The target is the flagellar protein FliT from Ectothiorhodospira.

Target sequence: MSQGVEDVLAAAAELERLARQRITWAQQGEWDALVGSEERRGELAGRIRVDVFEGHEALARALAERLTRIRDLDESLVPLLEQAREDLAVELQKVQKKAAGARAYDRTSRGEKG

Starting minibinder sequence: MTLYERYAEIWSKMSPEELFETLEDALERLAQIKKENPFAGFDNEEYFGTKPFIIHLFKYITELLKSA

Predicted structure:
Amino acid sequence: MSQGVEDVLAAAAELERLARQRITWAQQGEWDALVGSEERRGELAGRIRVDVFEGHEALARALAERLTRIRDLDESLVPLLEQAREDLAVELQKVQKKAAGARAYDRTSRGEKG
Amino acid sequence: MTLYERYAEIWSKMSPEELFETLEDALERLAQIKKENPFAGFDNEEYFGTKPFIIHLFKYITELLKSA
Repeated sequence: MSQGVEDVLAAAAELERLARQRITWAQQGEWDALVGSEERRGELAGRIRVDVFEGHEALARALAERLTRIRDLDESLVPLLEQAREDLAVELQKVQKKAAGARAYDRTSRGEKG
Repeated sequence: MTLYERYAEIWSKMSPEELFETLEDALERLAQIKKENPFAGFDNEEYFGTKPFIIHLFKYITELLKSA
């Protein structure tokens, strides 16, 4: 197997591992890790080449199947972002409700009665 | 200055409600791009850029609410 084919297959394998890790990070709300992964993801994607697979049809087909899985993982991130948005809306409302309650309590504790 | 730091500077001038609306609009835009072009991906510059924008904004809003 040529060195170029090995390098591409290794990059694709790492890209899939990263795609799966990004799903886990999204499920855990680890936004810092997701933001930090964008550069590495782009670098790995940039190593994917098909021209080195001339004469290696079975390996080229395996690569195509892996890239399809990676795309599907990447697309599955979108519903997790939408779910996280709903969770964030709840957190925002809690913060606003606490602030409103604190102001009402403060007015009451200063001896003001309606 | 990192991309996040540039966005954070802009977002620091917005209310939490405005930031959340921005997040909702970006998610809706992502869905609309896919509806108009079901094969949108790496070859669609707007789709490719909108997803990282959403992720950066999630980081910002989450950190903002932690400090509240």

Every structure and every effect on binding described here is a computed prediction, plausible perhaps, but not measured.

## Trial 1: L27H

The substitution L27H is predicted to destabilize the complex greatly. Leu27, in the binder's second helix, rests against target Arg85. Histidine keeps that contact and adds target Glu82, but binder Phe20, Leu65 and Ala68 lose their hold on target Leu88, Leu92 and Val95, respectively. The polar ring may shift the binder enough to loosen this distant packing. Leu27 stays.

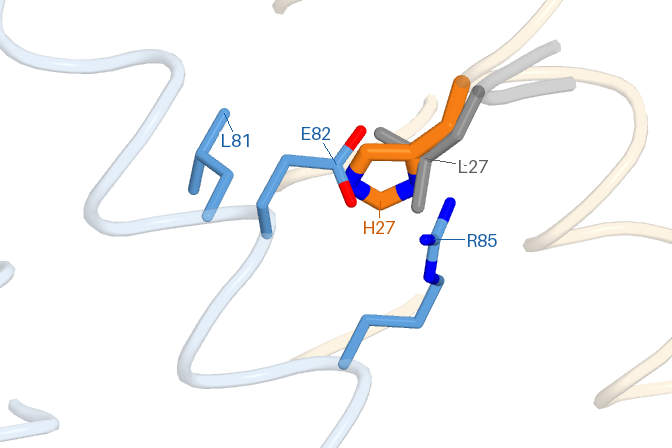
L27H beside target Leu81, Glu82 and Arg85, with the old side chain gray, the new one orange and target residues blue. Each close-up shows one of several predicted models, with close polar atoms joined by dashes; the text goes by what most predictions agree on, which may be fewer bonds.

## Trial 2: F39D

With F39D, the design is expected to be a stronger binder. Phe39, in a binder loop, has no consistent partner, whereas aspartate forms a salt bridge with target Arg71. Elsewhere, binder Phe48 settles against target Arg41, and binder Tyr47 loses its hydrogen bond to target Glu75. Trading an idle hydrophobic ring for a complementary charge probably explains the gain. This variant becomes the incumbent, the best design so far.

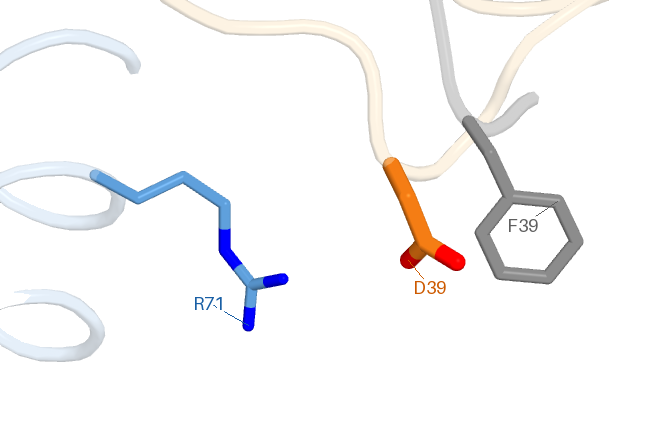
F39D with target Arg71.

## Trial 3: E24D and F58Y

Together, E24D and F58Y leave predicted stability about the same. Either acid at binder position 24 pairs with target Arg85. In the binder's third helix, Tyr58 keeps phenylalanine's packing against target Trp31, Leu81, Ala84, Arg85 and Leu88, and adds hydrogen bonds to the backbone of Leu81 and Arg85. These may only repay the cost of removing water from the hydroxyl. Neither substitution is kept.

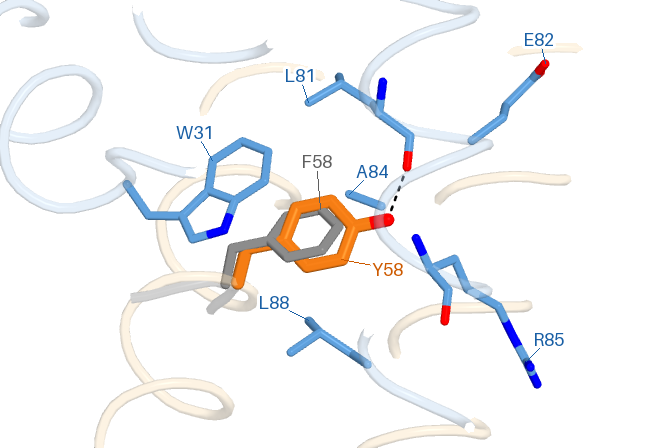
F58Y among target Trp31, Leu81, Ala84, Arg85 and Leu88.

## Trial 4: I55M

I55M is far inferior by the score. In the binder's third helix, Ile55 lies against target Leu34 and Val35. Methionine exchanges Val35 for target Arg22, while binder Leu30 separates from target Val78. Both side chains are nonpolar, so the site seems to select for isoleucine's compact, branched shape. The incumbent stands.

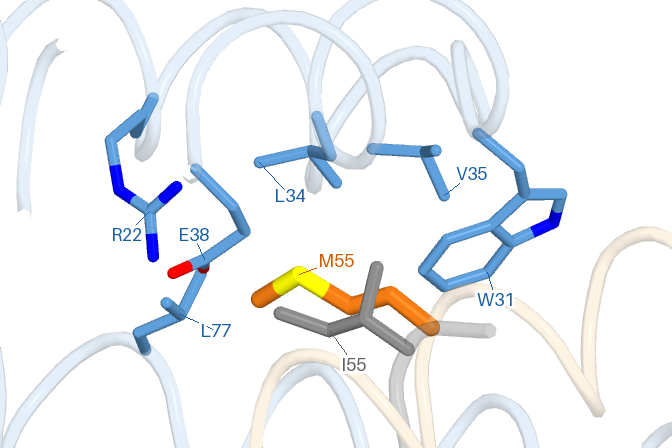
I55M near target Arg22, Leu34 and Val35.

## Trial 5: F58I

F58I is predicted to stabilize the complex. Isoleucine retains target Trp31, Leu81 and Ala84 but no longer reaches Arg85 or Leu88. Binder Leu23 now meets Arg85, and binder Tyr47 regains its hydrogen bond to target Glu75. A smaller side chain may let the helices seat more comfortably, even though it touches less of the target itself. Ile58 joins Asp39 in the incumbent.

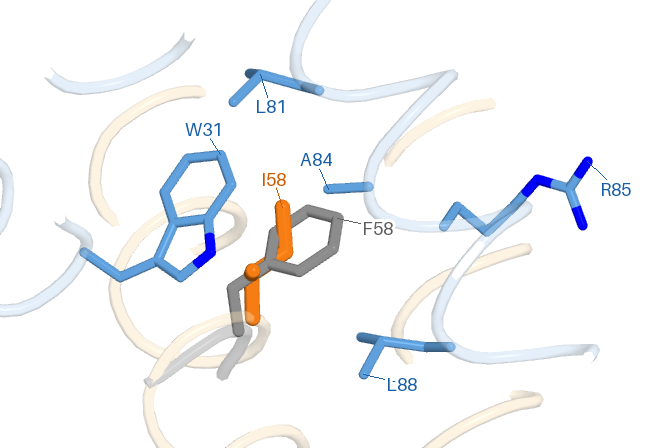
F58I with target Trp31, Leu81, Ala84, Arg85 and Leu88.

## Trial 6: I55K

A much weaker binder is expected from I55K. Lysine keeps contact with target Leu34 and Leu81 and forms a salt bridge with Glu38, but it loses Val35 and approaches the positive Arg22. Binder Phe42 also parts from target Leu15 and Ala45. The new ion pair apparently cannot offset placing a charge among nonpolar residues and near a like charge. Ile55 is retained.

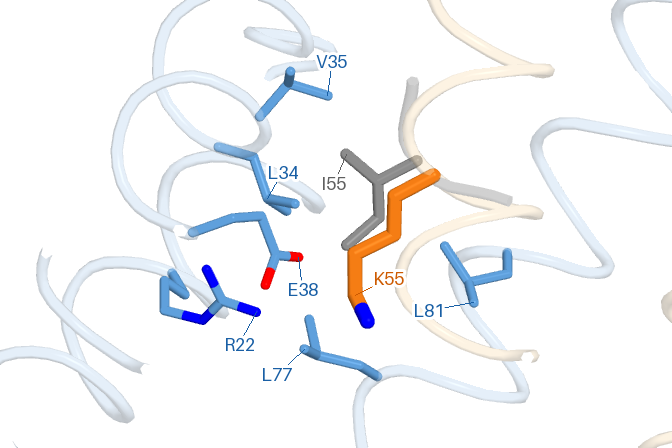
I55K amid target Arg22, Leu34, Val35, Glu38 and Leu81.

## Trial 7: A40K

By the score, A40K is level with the incumbent. Ala40, in the binder loop, only grazes target Arg71 and Glu75, and lysine finds no lasting partner. It probably faces solvent, where a charge is easily accommodated. The substitution is not carried forward.

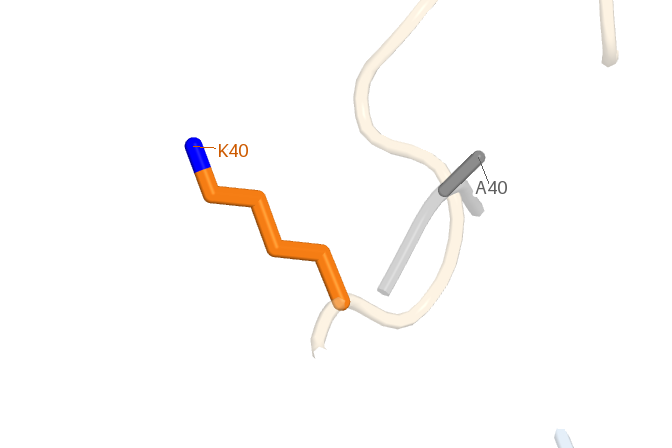
A40K, with the old binder laid onto the new pose and no target residue near enough to draw.

## Trial 8: Y47R and K59Y

The pair Y47R and K59Y, both in the binder's third helix, has little predicted effect. Arg47 gives up tyrosine's hydrogen bond and packing with target Glu75. Tyr59 covers target Trp31, Asp32 and Val35 as lysine does, but without the salt bridge to Asp32. Both polar links appear dispensable, although opposing effects could be cancelling. The incumbent is unchanged.

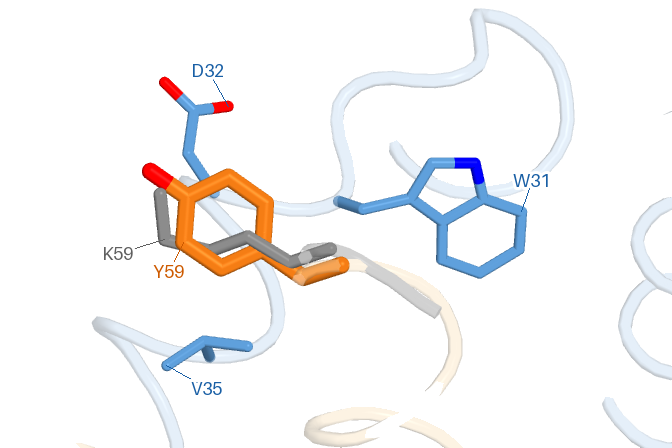
K59Y against target Trp31, Asp32 and Val35.

## Trial 9: L23W

L23W is predicted to destabilize the complex severely. In the binder's second helix, Leu23 touches target Arg85, and tryptophan extends to Ala84 and Leu88 as well. However, binder Tyr47 and Lys59 lose packing with target Glu75 and Trp31, and binder Lys51 nears the like-charged target Arg41. The bulky indole may act as a wedge that displaces the rest of the interface. Leucine stays.

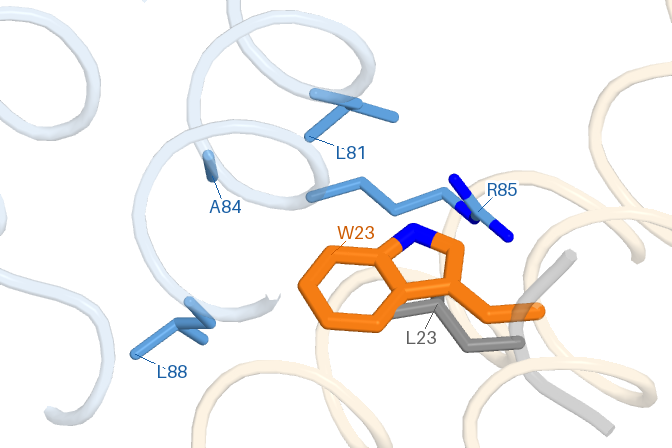
L23W beside target Leu81, Ala84, Arg85 and Leu88.

## Trial 10: L65R

The L65R variant is expected to be a weaker binder. Near the end of the binder's third helix, Leu65 contacts target Glu91 and Leu92. Arginine forms a salt bridge with Glu91 but abandons Leu92, which suggests that hydrophobic contact is worth more here than an ion pair competing with water. The variant is set aside.

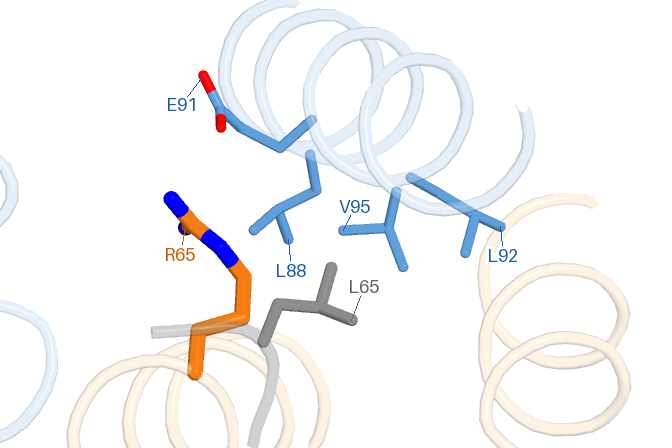
L65R with target Leu88, Glu91, Leu92 and Val95.

## Trial 11: L27Y and I55H

Combining L27Y with I55H gives a design far inferior by the score. In the incumbent, Leu27 meets target Glu82 and Arg85, and Ile55 meets target Leu34, Val35 and Leu81. The variant cannot be placed reliably on the target, so there are no new contacts to explain the loss. Both positions are sensitive in earlier trials, and either could be responsible. Neither substitution is kept.

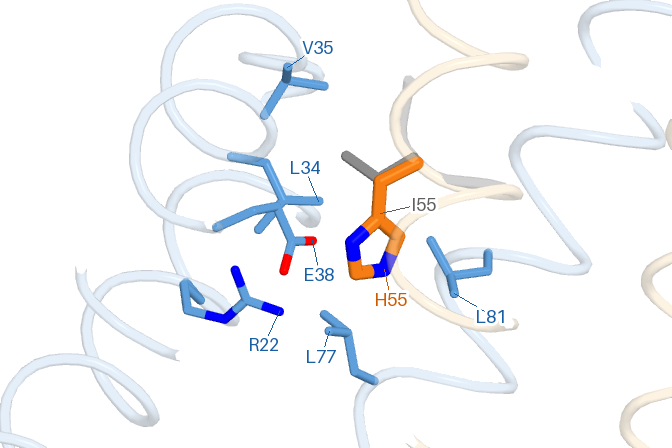
I55H with target Arg22, Leu34, Val35, Glu38 and Leu81.

## Trial 12: E17R and D39F

E17R and the reversion D39F are jointly predicted to destabilize the complex. In the binder's second helix, Glu17 hydrogen-bonds to target Gln96, whereas arginine merely brushes it and Leu92. Binder Asp39 has only marginal contact with target Arg71 in this incumbent, and phenylalanine has no stable partner. The loss agrees with trial 2, but the share due to Arg17 is unknown. The incumbent holds.

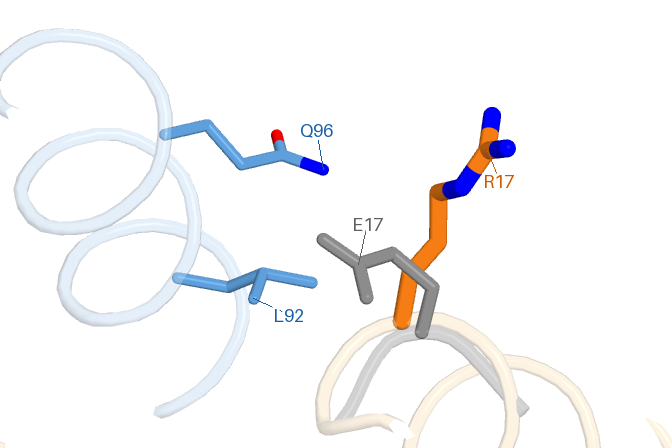
E17R near target Leu92 and Gln96.

## Trial 13: F48V

F48V makes no appreciable difference to predicted binding. Phe48, in the binder's third helix, lies on target Arg41 and Ala45, and the shorter valine holds neither. Meanwhile, the backbone of binder Asp39 gains a hydrogen bond to target Arg71. Either the ring contributes little or the new bond compensates. Phe48 remains.

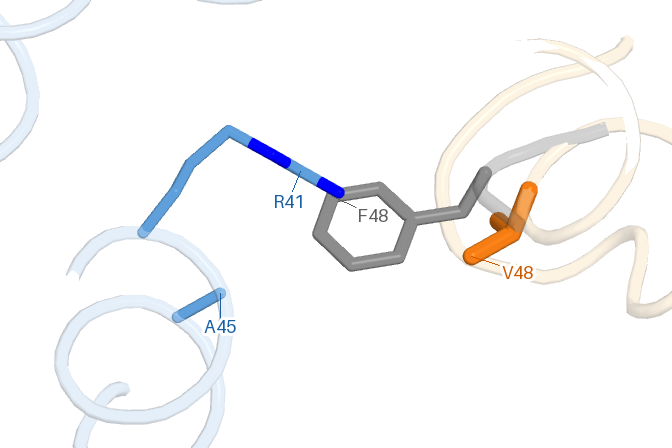
F48V beside target Arg41 and Ala45.

## Trial 14: E24D and P52S

With E24D and P52S, the design is superior by the score. Binder Asp24 forms a salt bridge with target Arg85, which the incumbent's Glu24 scarcely reaches. In the third helix, Ser52 replaces proline's packing against target Glu38 with a hydrogen bond, and removing proline may also relax the helix. Binder Thr62 and Leu65 gain contact with target Trp31 and Leu88. Neither substitution is tested alone, so the credit belongs to the pair, and both enter the incumbent.

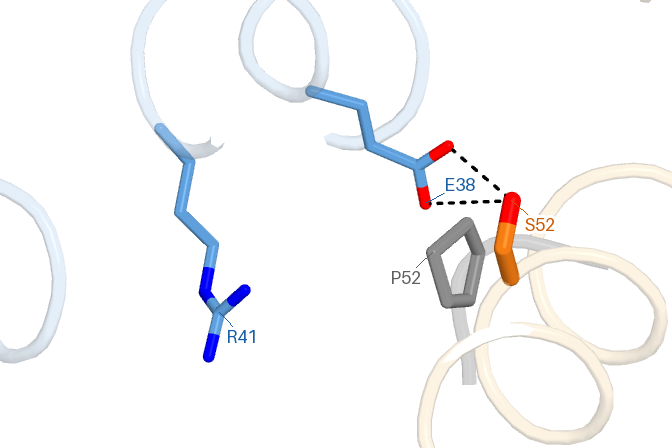
P52S with target Glu38 and Arg41.

## Trial 15: D24K

The D24K variant is expected to bind about as well as the incumbent. Lysine loses the salt bridge and only skims target Arg85, while binder Leu27 regains target Glu82. Tolerance of a reversed charge suggests that this bridge matters little, and hints that Ser52 counts for more in the previous trial. Asp24 is retained.

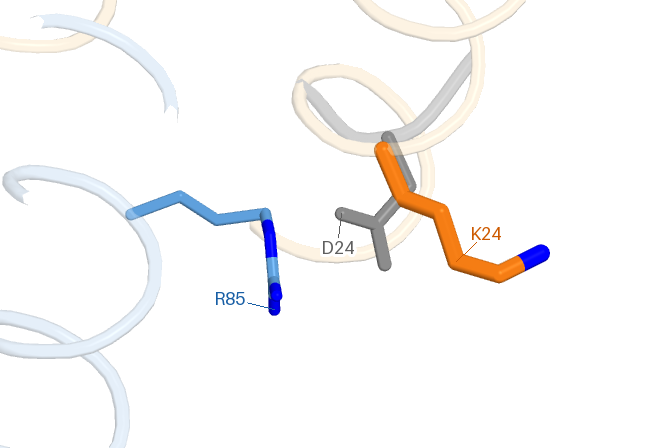
D24K next to target Arg85.

## Trial 16: I58L

I58L is essentially neutral by the score. Leucine contacts target Trp31, Leu81 and Ala84 just as isoleucine does, though binder Thr62 slips off Trp31. The site seems to accept either branching pattern at this size. Ile58 stays.

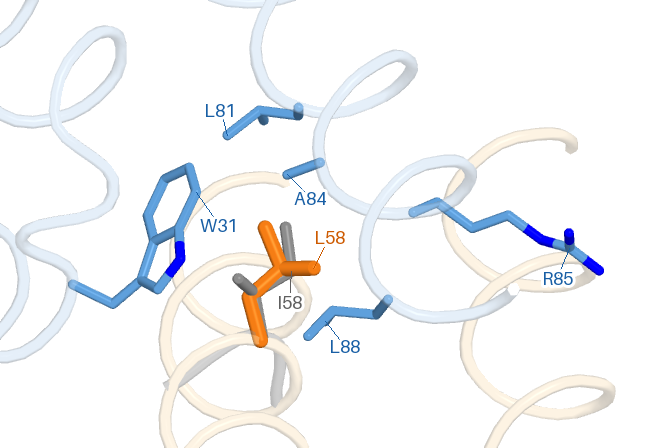
I58L among target Trp31, Leu81 and Ala84.

## The final design and the target's preferences

The best design is that of trial 14, which carries E24D, F39D, P52S and F58I. It is expected to be a much stronger binder than the starting design, and its interface is modelled with confidence.

Final sequence: MTLYERYAEIWSKMSPEELFETLDDALERLAQIKKENPDAGFDNEEYFGTKSFIIHLIKYITELLKSA

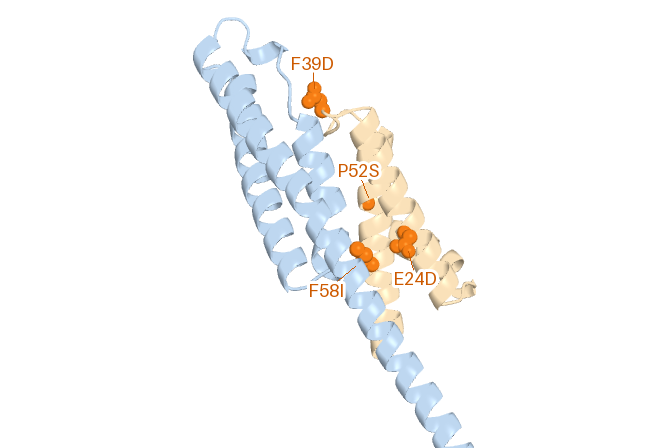
The final complex, with the target pale blue, the binder pale orange and side chains that differ from the start as orange spheres.

The predictions favor a core of medium-sized aliphatic side chains on two binder helices: Leu23 and Leu27 against target Arg85, Ile55 against target Leu81, isoleucine or leucine at 58 against target Trp31, Leu81 and Ala84, and Leu65 against target Leu88 and Leu92. Around this core, they favor aspartate at binder position 39, facing target Arg71, and probably serine at 52, bonding to target Glu38. Binder positions 24, 40 and 48 tolerate the substitutions tried, as do 47 and 59 when changed together.

The predictions disfavor a bulky ring at binder position 23, a polar ring at 27, a long or charged side chain at 55, and arginine at 65. On this surface, an added contact or salt bridge is generally not expected to make up for disturbed hydrophobic packing.